The binder covers a largely nonpolar stretch of helix on the target, a MalT-like TPR region domain-containing protein from Ktedonobacter sp., along with neighbouring loops rich in aromatic residues. It is an 85-residue minibinder that lays its first two helices across this surface.

Target sequence: MREAEATENARLKPIALQALAELSFRQGRWHEAETYFQESIRVAANTEWYPSAMALYGHFLAVTGRRATAKVQLDRAAACLEPPGYGGDFYIPFLAEGYLHLEESEQAAVYIERIRSLRGFMYYGNSVDRILGVMATLAGDWEMAERAFEDGVALCRRRH

Starting binder: RDFLFYALLFSALNFIFSYFLNKPDDDNIEEDFMEILEAAYDRVAEAYKRAKDDDDDEDDVEARVDEAEEAVEELLEYHEENRRQ

Backbone model:
């Protein structure tokens, strides 16, 4: 109840801010979203959530056209994957999609095999299989792209 | 912490995210989101502990994810029923 519970609750705040940022972003409240992203990064410092906070903020910046700042955040998150990162699997698709928005297809393609291990999962309403398909299409691998889209359709069809 | 733990956590988080995305604006969204996330984290921790008492095969992971998502759906239903009028 004591120290362990307080530690676990403190660890949830960065992820809650991250989710609220994404929610604000989807609702078209970009200024509010950026405030949440920045707060998430500050609170996540020296925690396991720091790389994901940087990756999602970088993704937001890339999607909204702030290329130089996006590059900085995405590169910081990518640096946490060497050696293989703590909890990194869940933020890698956002990292890769962010790089795609910056037209850095070669950098995004570096993550294909690691993203393949996440097939069947969704994060904030994003299908990993969709991201894989886009990446394979940009890399010119039509066989891989077709397979990734088929896997995404199969995931949707498991609902009946 | 390993892949299973994060898979459970982010599946739960995706459900909470979708719940709030599909609701009218919540003036206390930071408090509400944090409260639900804390409760969901307890369900995730329980599901993770049960999975570690069993084998970590792929079928076990999907079953544990399904259980965690059902528990989170119950939390969201409780929250909706007890919203301030």
């Amino acid at each position: 109840m004591r120290e362990a519970e307080a530690t676990e609750n403190a660890r949830l705040k960065p992820i809650a801010l991250q989710a609220l940022a994404e929610l604000s972003f989807r609702q078209g409240r970009w200024h509010e979203a950026e405030t949440y992203f920045q707060e998430s990064i500050r609170v996540a410092a020296n925690t396991e959530w720091y790389p994901s906070a940087m990756a999602l903020y970088g993704h937001f910046l890339a999607v909204t056209g702030r290329r130089a700042t996006a590059k900085v955040q995405l590169d910081r998150a990518a640096a946490c994957l060497e050696p293989p990162g703590y909890g990194g699997d869940f933020y890698i698709p956002f990292l890769a999609e962010g790089y795609l928005h910056l037209e850095e297809s070669e950098q995004a393609a570096v993550y294909i095999e690691r993203i393949r291990s996440l097939r069947g999962f969704m994060y904030y309403g994003n299908s990993v299989d969709r991201i894989l398909g886009v990446m394979a299409t940009l890399a010119g691998d039509w066989e891989m792209a077709e397979r990734a889209f088929e896997d995404g359709v199969a995931l949707c069809r498991r609902r009946h | 912490r390993d892949f299973l733990f994060y898979a459970l956590l982010f599946s739960a988080l995706n459900f909470i995210f979708s719940y709030f995305l599909n609701k009218p604006d919540d003036d206390n969204i930071e408090e509400d989101f944090m409260e639900i996330l804390e409760a969901a984290y307890d369900r995730v921790a329980e599901a993770y502990k049960r999975a570690k008492d069993d084998d970590d095969d792929e079928d076990d992971v999907e079953a544990r994810v399904d259980e965690a998502e059902e528990a989170v759906e119950e939390l969201l239903e409780y929250h909706e029923e007890n919203r301030r009028q």

All structures and outcomes here are computed, and none has been checked by experiment. Each mutant is compared with the parent, the best design so far. Swaps are always in the binder, and the residues they contact are the target's.

Q: What do L9S, F10V, L21M and D25W do together? L9 rests on the target's W49, F10 on I15, W49, F90 and Y123, and L21 on L23 and R26, while D25 has no regular partner.

A: The mutant is a much poorer predicted binder. S9 only grazes W49, V10 keeps just F90 and Y123, and the binder's Y6 loses its hydrogen bond to E48. M21 retains the old contacts and W25 finds new ones around Q27, but these seemingly cannot offset a loosened start to the first helix.

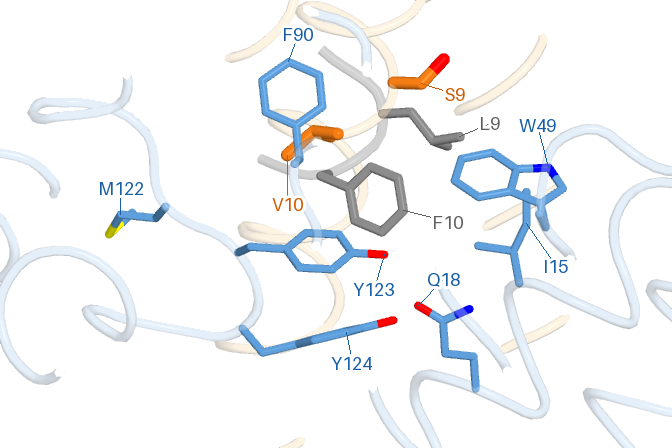
F10V and L9S near the target's I15, W49 and F90, with old side chains gray, new ones orange and target residues blue. Throughout, dashed lines are the polar contacts of just the one model drawn; some don't hold up in repeat predictions, and the text doesn't count them.

Q: How about Y6R, L13F, E30M and E38R? Y6 hydrogen-bonds to the target's E48 and lies against W49, Y86, G87 and F90. L13 touches I15, E30 touches L20 and hydrogen-bonds to Y36, and E38 meets L12.

A: These make a far poorer predicted binder. R6 forms a salt bridge with E48 but leaves W49, M30 gives up Y36, R38 moves to N9, and F13 stays on I15. The lost aromatic packing and Y36 hydrogen bond may outweigh the new charge pair.

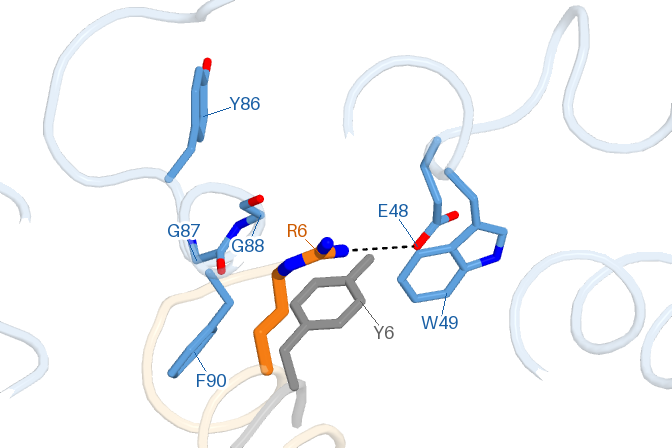
Y6R beside the target's E48, W49 and F90.

Q: What follows from R1E, L9M, S11E and Y41W? R1 sits near the target's like-charged R11, L9 touches W49, S11 skims F121, and Y41 lies on L12.

A: A poorer predicted binder results. E1 removes the charge clash, M9 keeps W49, E11 pairs with R159, and W41 adds E8 and R11. These look helpful, so the cost may lie elsewhere: the binder's F3, Y6 and F10 slip off L118, F90 and W49, respectively.

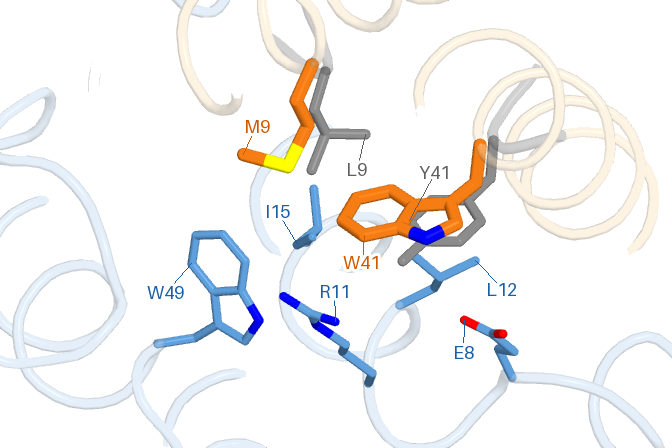
Y41W and L9M with the target's E8, R11, L12 and W49.

Q: And R1V, F3N, L13W and D25R? R1 is near the target's R11, F3 nestles against L118 and F121, L13 touches I15, and D25 is unengaged.

A: This one is a much poorer predicted binder. V1 and N3 hold nothing, while W13 stays on I15. R25 reaches Q27 and E32 but approaches the positive R29. Removing the F3 ring from its nonpolar patch is a plausible cost.

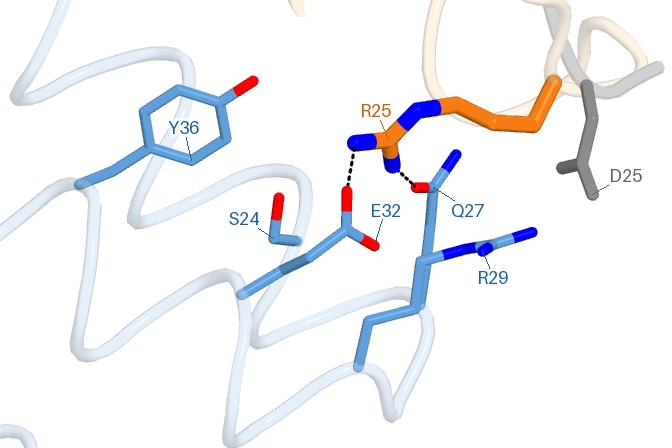
D25R among the target's Q27, R29 and E32.

Q: What happens with R1I, L37R, E38Y and Y41K? R1 neighbours the target's R11; the other three touch L12, and L37 also meets A16.

A: The mutant is a far poorer predicted binder, with no reliable placement on the target. New contacts cannot be read, but positive side chains at 37 and 41 probably suit this nonpolar surface badly.

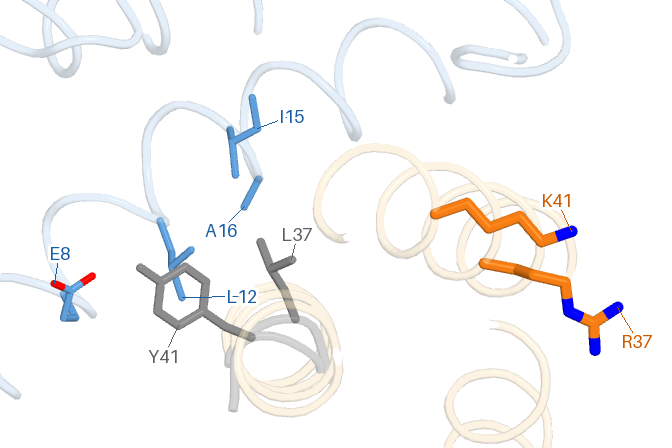
Y41K and L37R, with the mutant laid onto the parent's pose, near the target's L12 and A16.

Q: What comes of A7S, L9F, F17L and E30R? A7 touches the target's F121, L9 touches W49, F17 spans E22, L23 and Y124, and E30 holds L20 and Y36.

A: Together they give a much poorer predicted binder. The pose moves, S7 just brushes F90, and F9, L17 and R30 have no lasting partners. Disturbing both helices at once may leave too little to hold the original position.

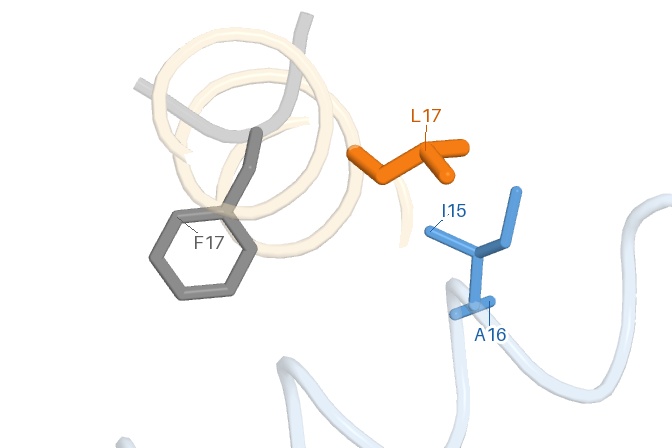
F17L, with the parent laid onto the new pose, and the target's I15 and A16.

Q: What about F10A with F33M? F10 contacts the target's I15, W49, F90 and Y123, and F33 covers A16, A19 and L20.

A: As a predicted binder, the mutant is about level with the parent, which stays. A10 keeps F90 and Y123, and M33 covers what F33 did. Neither ring appears essential, which suggests that F10V was not the main trouble in the first mutant.

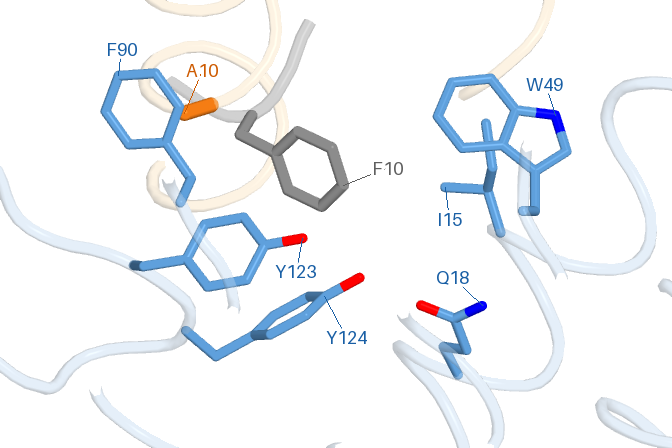
F10A facing the target's I15, W49, F90 and Y123.

Q: How do L13F, F17A, F20I and L21T fare? L13 touches the target's I15, F17 lies on E22, L23 and Y124, F20 grazes L23 and Q27, and L21 meets L23 and R26.

A: They yield a far poorer predicted binder whose position is uncertain. Shrinking residues 17 and 21 plausibly strips away the nonpolar cover over L23.

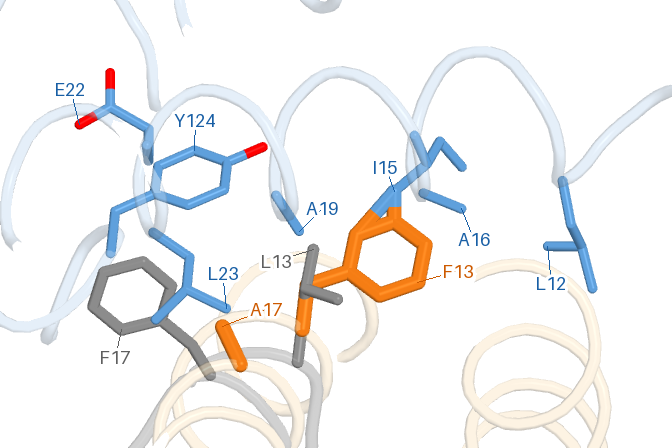
L13F and F17A near the target's I15, L23 and Y124.

Q: What is the effect of N14D and F15E? N14 hydrogen-bonds to the backbone of the target's Y124 and G125, and F15 has no regular contact.

A: The mutant is a better predicted binder and becomes the parent. D14 keeps the backbone bonds, touches M122 and forms a salt bridge with R159, while E15 remains free. Aspartate offers asparagine's shape with a charge complementary to the arginine, a likely benefit, though F15E may also contribute.

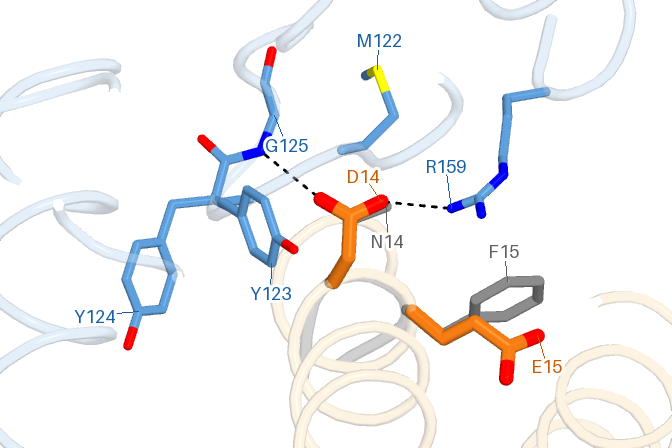
N14D and F15E by the target's M122, Y124, G125 and R159.

Q: Where do Y6F, D14S, F17E and V61G lead? Y6 now touches the target's W49, G87 and G88. D14 holds M122, Y124, G125 and R159, F17 lies on E22, L23 and Y124, and V61 skims F121.

A: They lead to a much poorer predicted binder. F6 sits on W49 and F90, S14 bonds only to Y124, and G61 touches nothing. E17 pairs with R26 but leaves L23. The new salt bridge probably cannot replace the ring's packing and the aspartate's bonds.

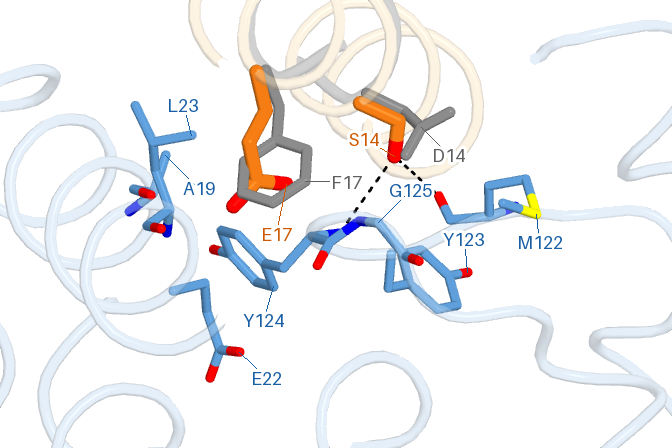
F17E and D14S with the target's L23, Y124 and G125.

Q: What of Y6W, D14E, F17Y and E30P? Y6 lies by the target's W49, D14 by the Y124 loop and R159, F17 on E22, L23 and Y124, and E30 on L20 and Y36.

A: Here the mutant is a far poorer predicted binder, without a trustworthy pose. Proline may distort the second helix, and the three larger side chains may not fit, but no contacts are available to settle this.

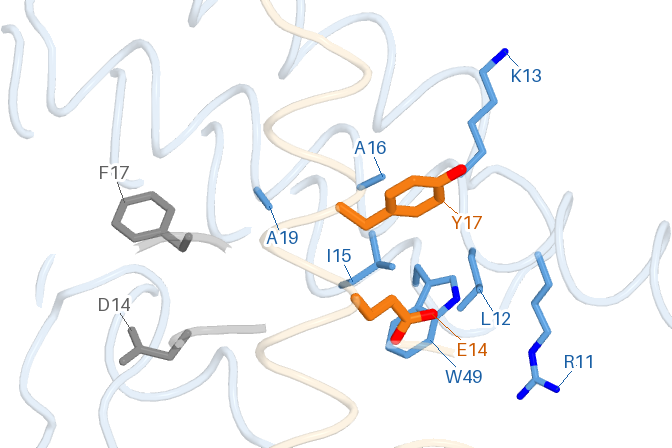
D14E and F17Y, with the mutant laid onto the parent's pose, and the target's I15, A16 and A19.

Q: What do Y6N and D14W change? Y6 touches the target's W49, G87 and G88, while D14 touches M122 and bonds to Y124, G125 and R159.

A: The pair makes a poorer predicted binder. N6 hydrogen-bonds to the G87 backbone but leaves W49. W14 leans on M122 and G125 without the aspartate's polar bonds. Either loss could be responsible.

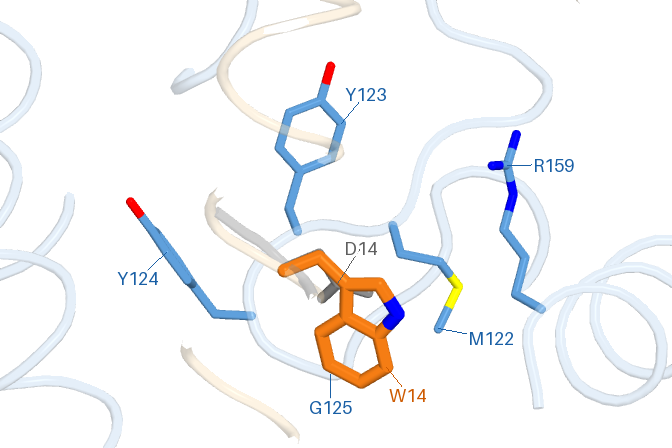
D14W against the target's M122, Y124, G125 and R159.

Q: And F3Q, F17E, L21F and L37E? F3 rests on the target's L118 and F121, F17 on E22, L23 and Y124, L21 on L23 and R26, and L37 on L12 and A16.

A: This is a much poorer predicted binder, and it cannot be placed with confidence. Polar side chains at 3, 17 and 37 would be costly to bury against nonpolar partners, which may explain it.

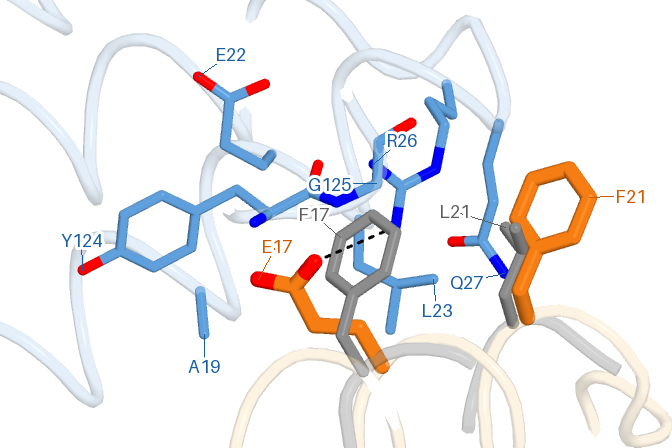
F17E and L21F near the target's E22, L23, R26 and Y124.

Q: How do L13M, D14F, L21D and M34Q turn out? L13 touches the target's I15, D14 holds the Y124 loop and R159, L21 meets L23 and R26, and M34 lies on N9, L12 and K13.

A: The result is a far poorer predicted binder. M13 adds Y124, D21 pairs with R26, and Q34 bonds to the N9 backbone but leaves L12. F14 keeps only M122, and the binder's L9 and F10 lose W49. The missing bonds at 14 and thinner nonpolar packing are likely costs.

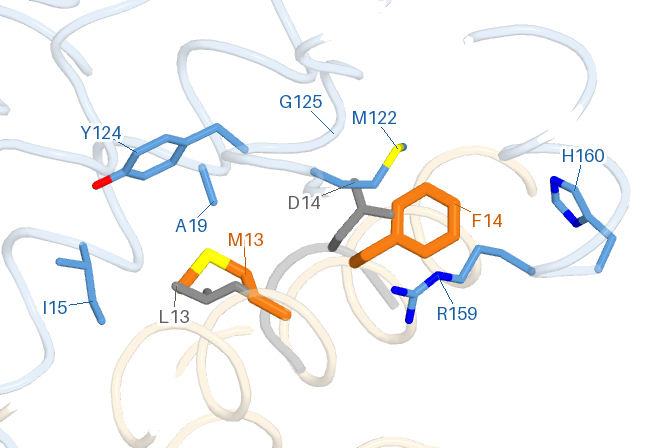
D14F and L13M with the target's I15, M122, Y124 and R159.

Q: What do F10N, E15R, S18M and L75I bring? F10 contacts the target's I15, W49, F90 and Y123; the other three have no regular partners.

A: They produce a better predicted binder, which takes over as the parent. N10 keeps F90 and Y123, R15 hydrogen-bonds to the R159 backbone, M18 settles on H160, and I75 stays clear. D14 exchanges its R159 salt bridge for a hydrogen bond to H160. A wider hold on the end of the target chain may explain the gain, though no swap is isolated.

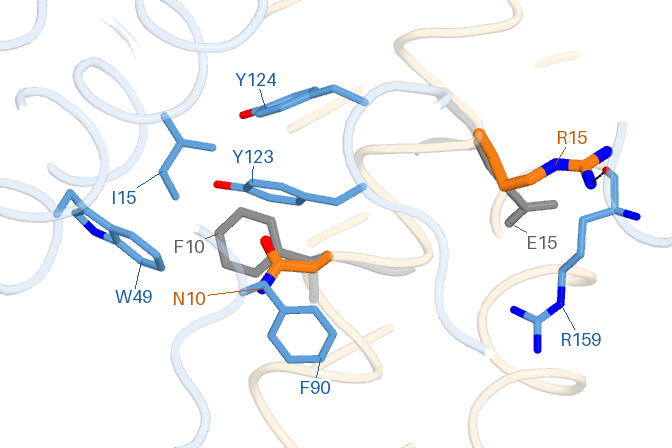
F10N and E15R near the target's F90, Y123 and R159.

Q: What happens with F3Y and F20R? F3 now fits against the target's F90, L118 and F121, and F20 touches L23.

A: The mutant is a much poorer predicted binder. Y3 gains G87 but loses L118, R20 scarcely reaches L23, and the binder's D14 and M18 both release H160. Added polarity at two nonpolar contacts may nudge the helix out of place.

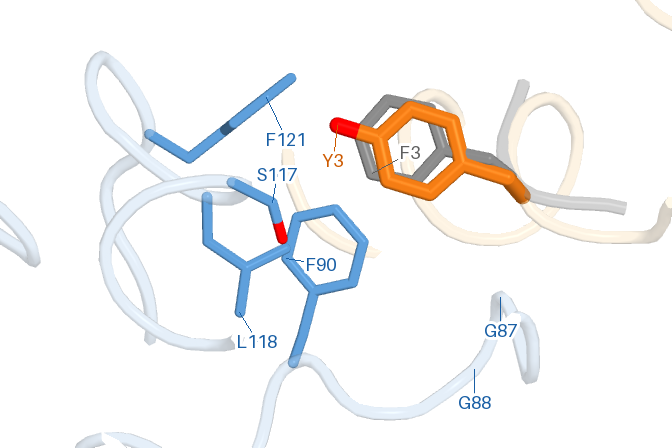
F3Y among the target's G87, F90, L118 and F121.

The best design overall is a better predicted binder than the start and has a confidently modelled interface. It carries F10N, N14D, F15R (by way of glutamate), S18M and L75I.

Final binder: RDFLFYALLNSALDRIFMYFLNKPDDDNIEEDFMEILEAAYDRVAEAYKRAKDDDDDEDDVEARVDEAEEAVEEILEYHEENRRQ

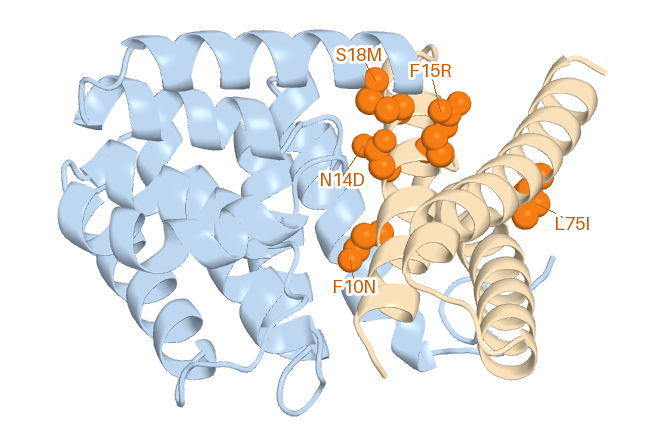
The whole final complex, with the target pale blue, the binder pale orange and side chains that differ from the start as orange spheres.

Q: What does this target want from a binder?

A: The predictions favor nonpolar packing along both contacting helices, although swaps always came in groups, so single positions are judged by inference. On the binder's first helix, that means F3 against the target's L118 and F121, Y6 and L9 at W49, L13 on I15, and F17 and L21 over L23. On the second, it means a sizeable nonpolar residue at 33 over A16, A19 and L20, with M34, L37 and Y41 around L12, plus the polar E30 bonding to Y36.

They also favor aspartate at binder position 14, bonded to the target's Y124 and G125 backbone, with R15 and M18 reaching R159 and H160. Position 10 tolerates alanine or asparagine. They disfavor replacing D14, shrinking F17, or putting polar groups at 3, 17 and 37, and new salt bridges do not appear to repay lost packing.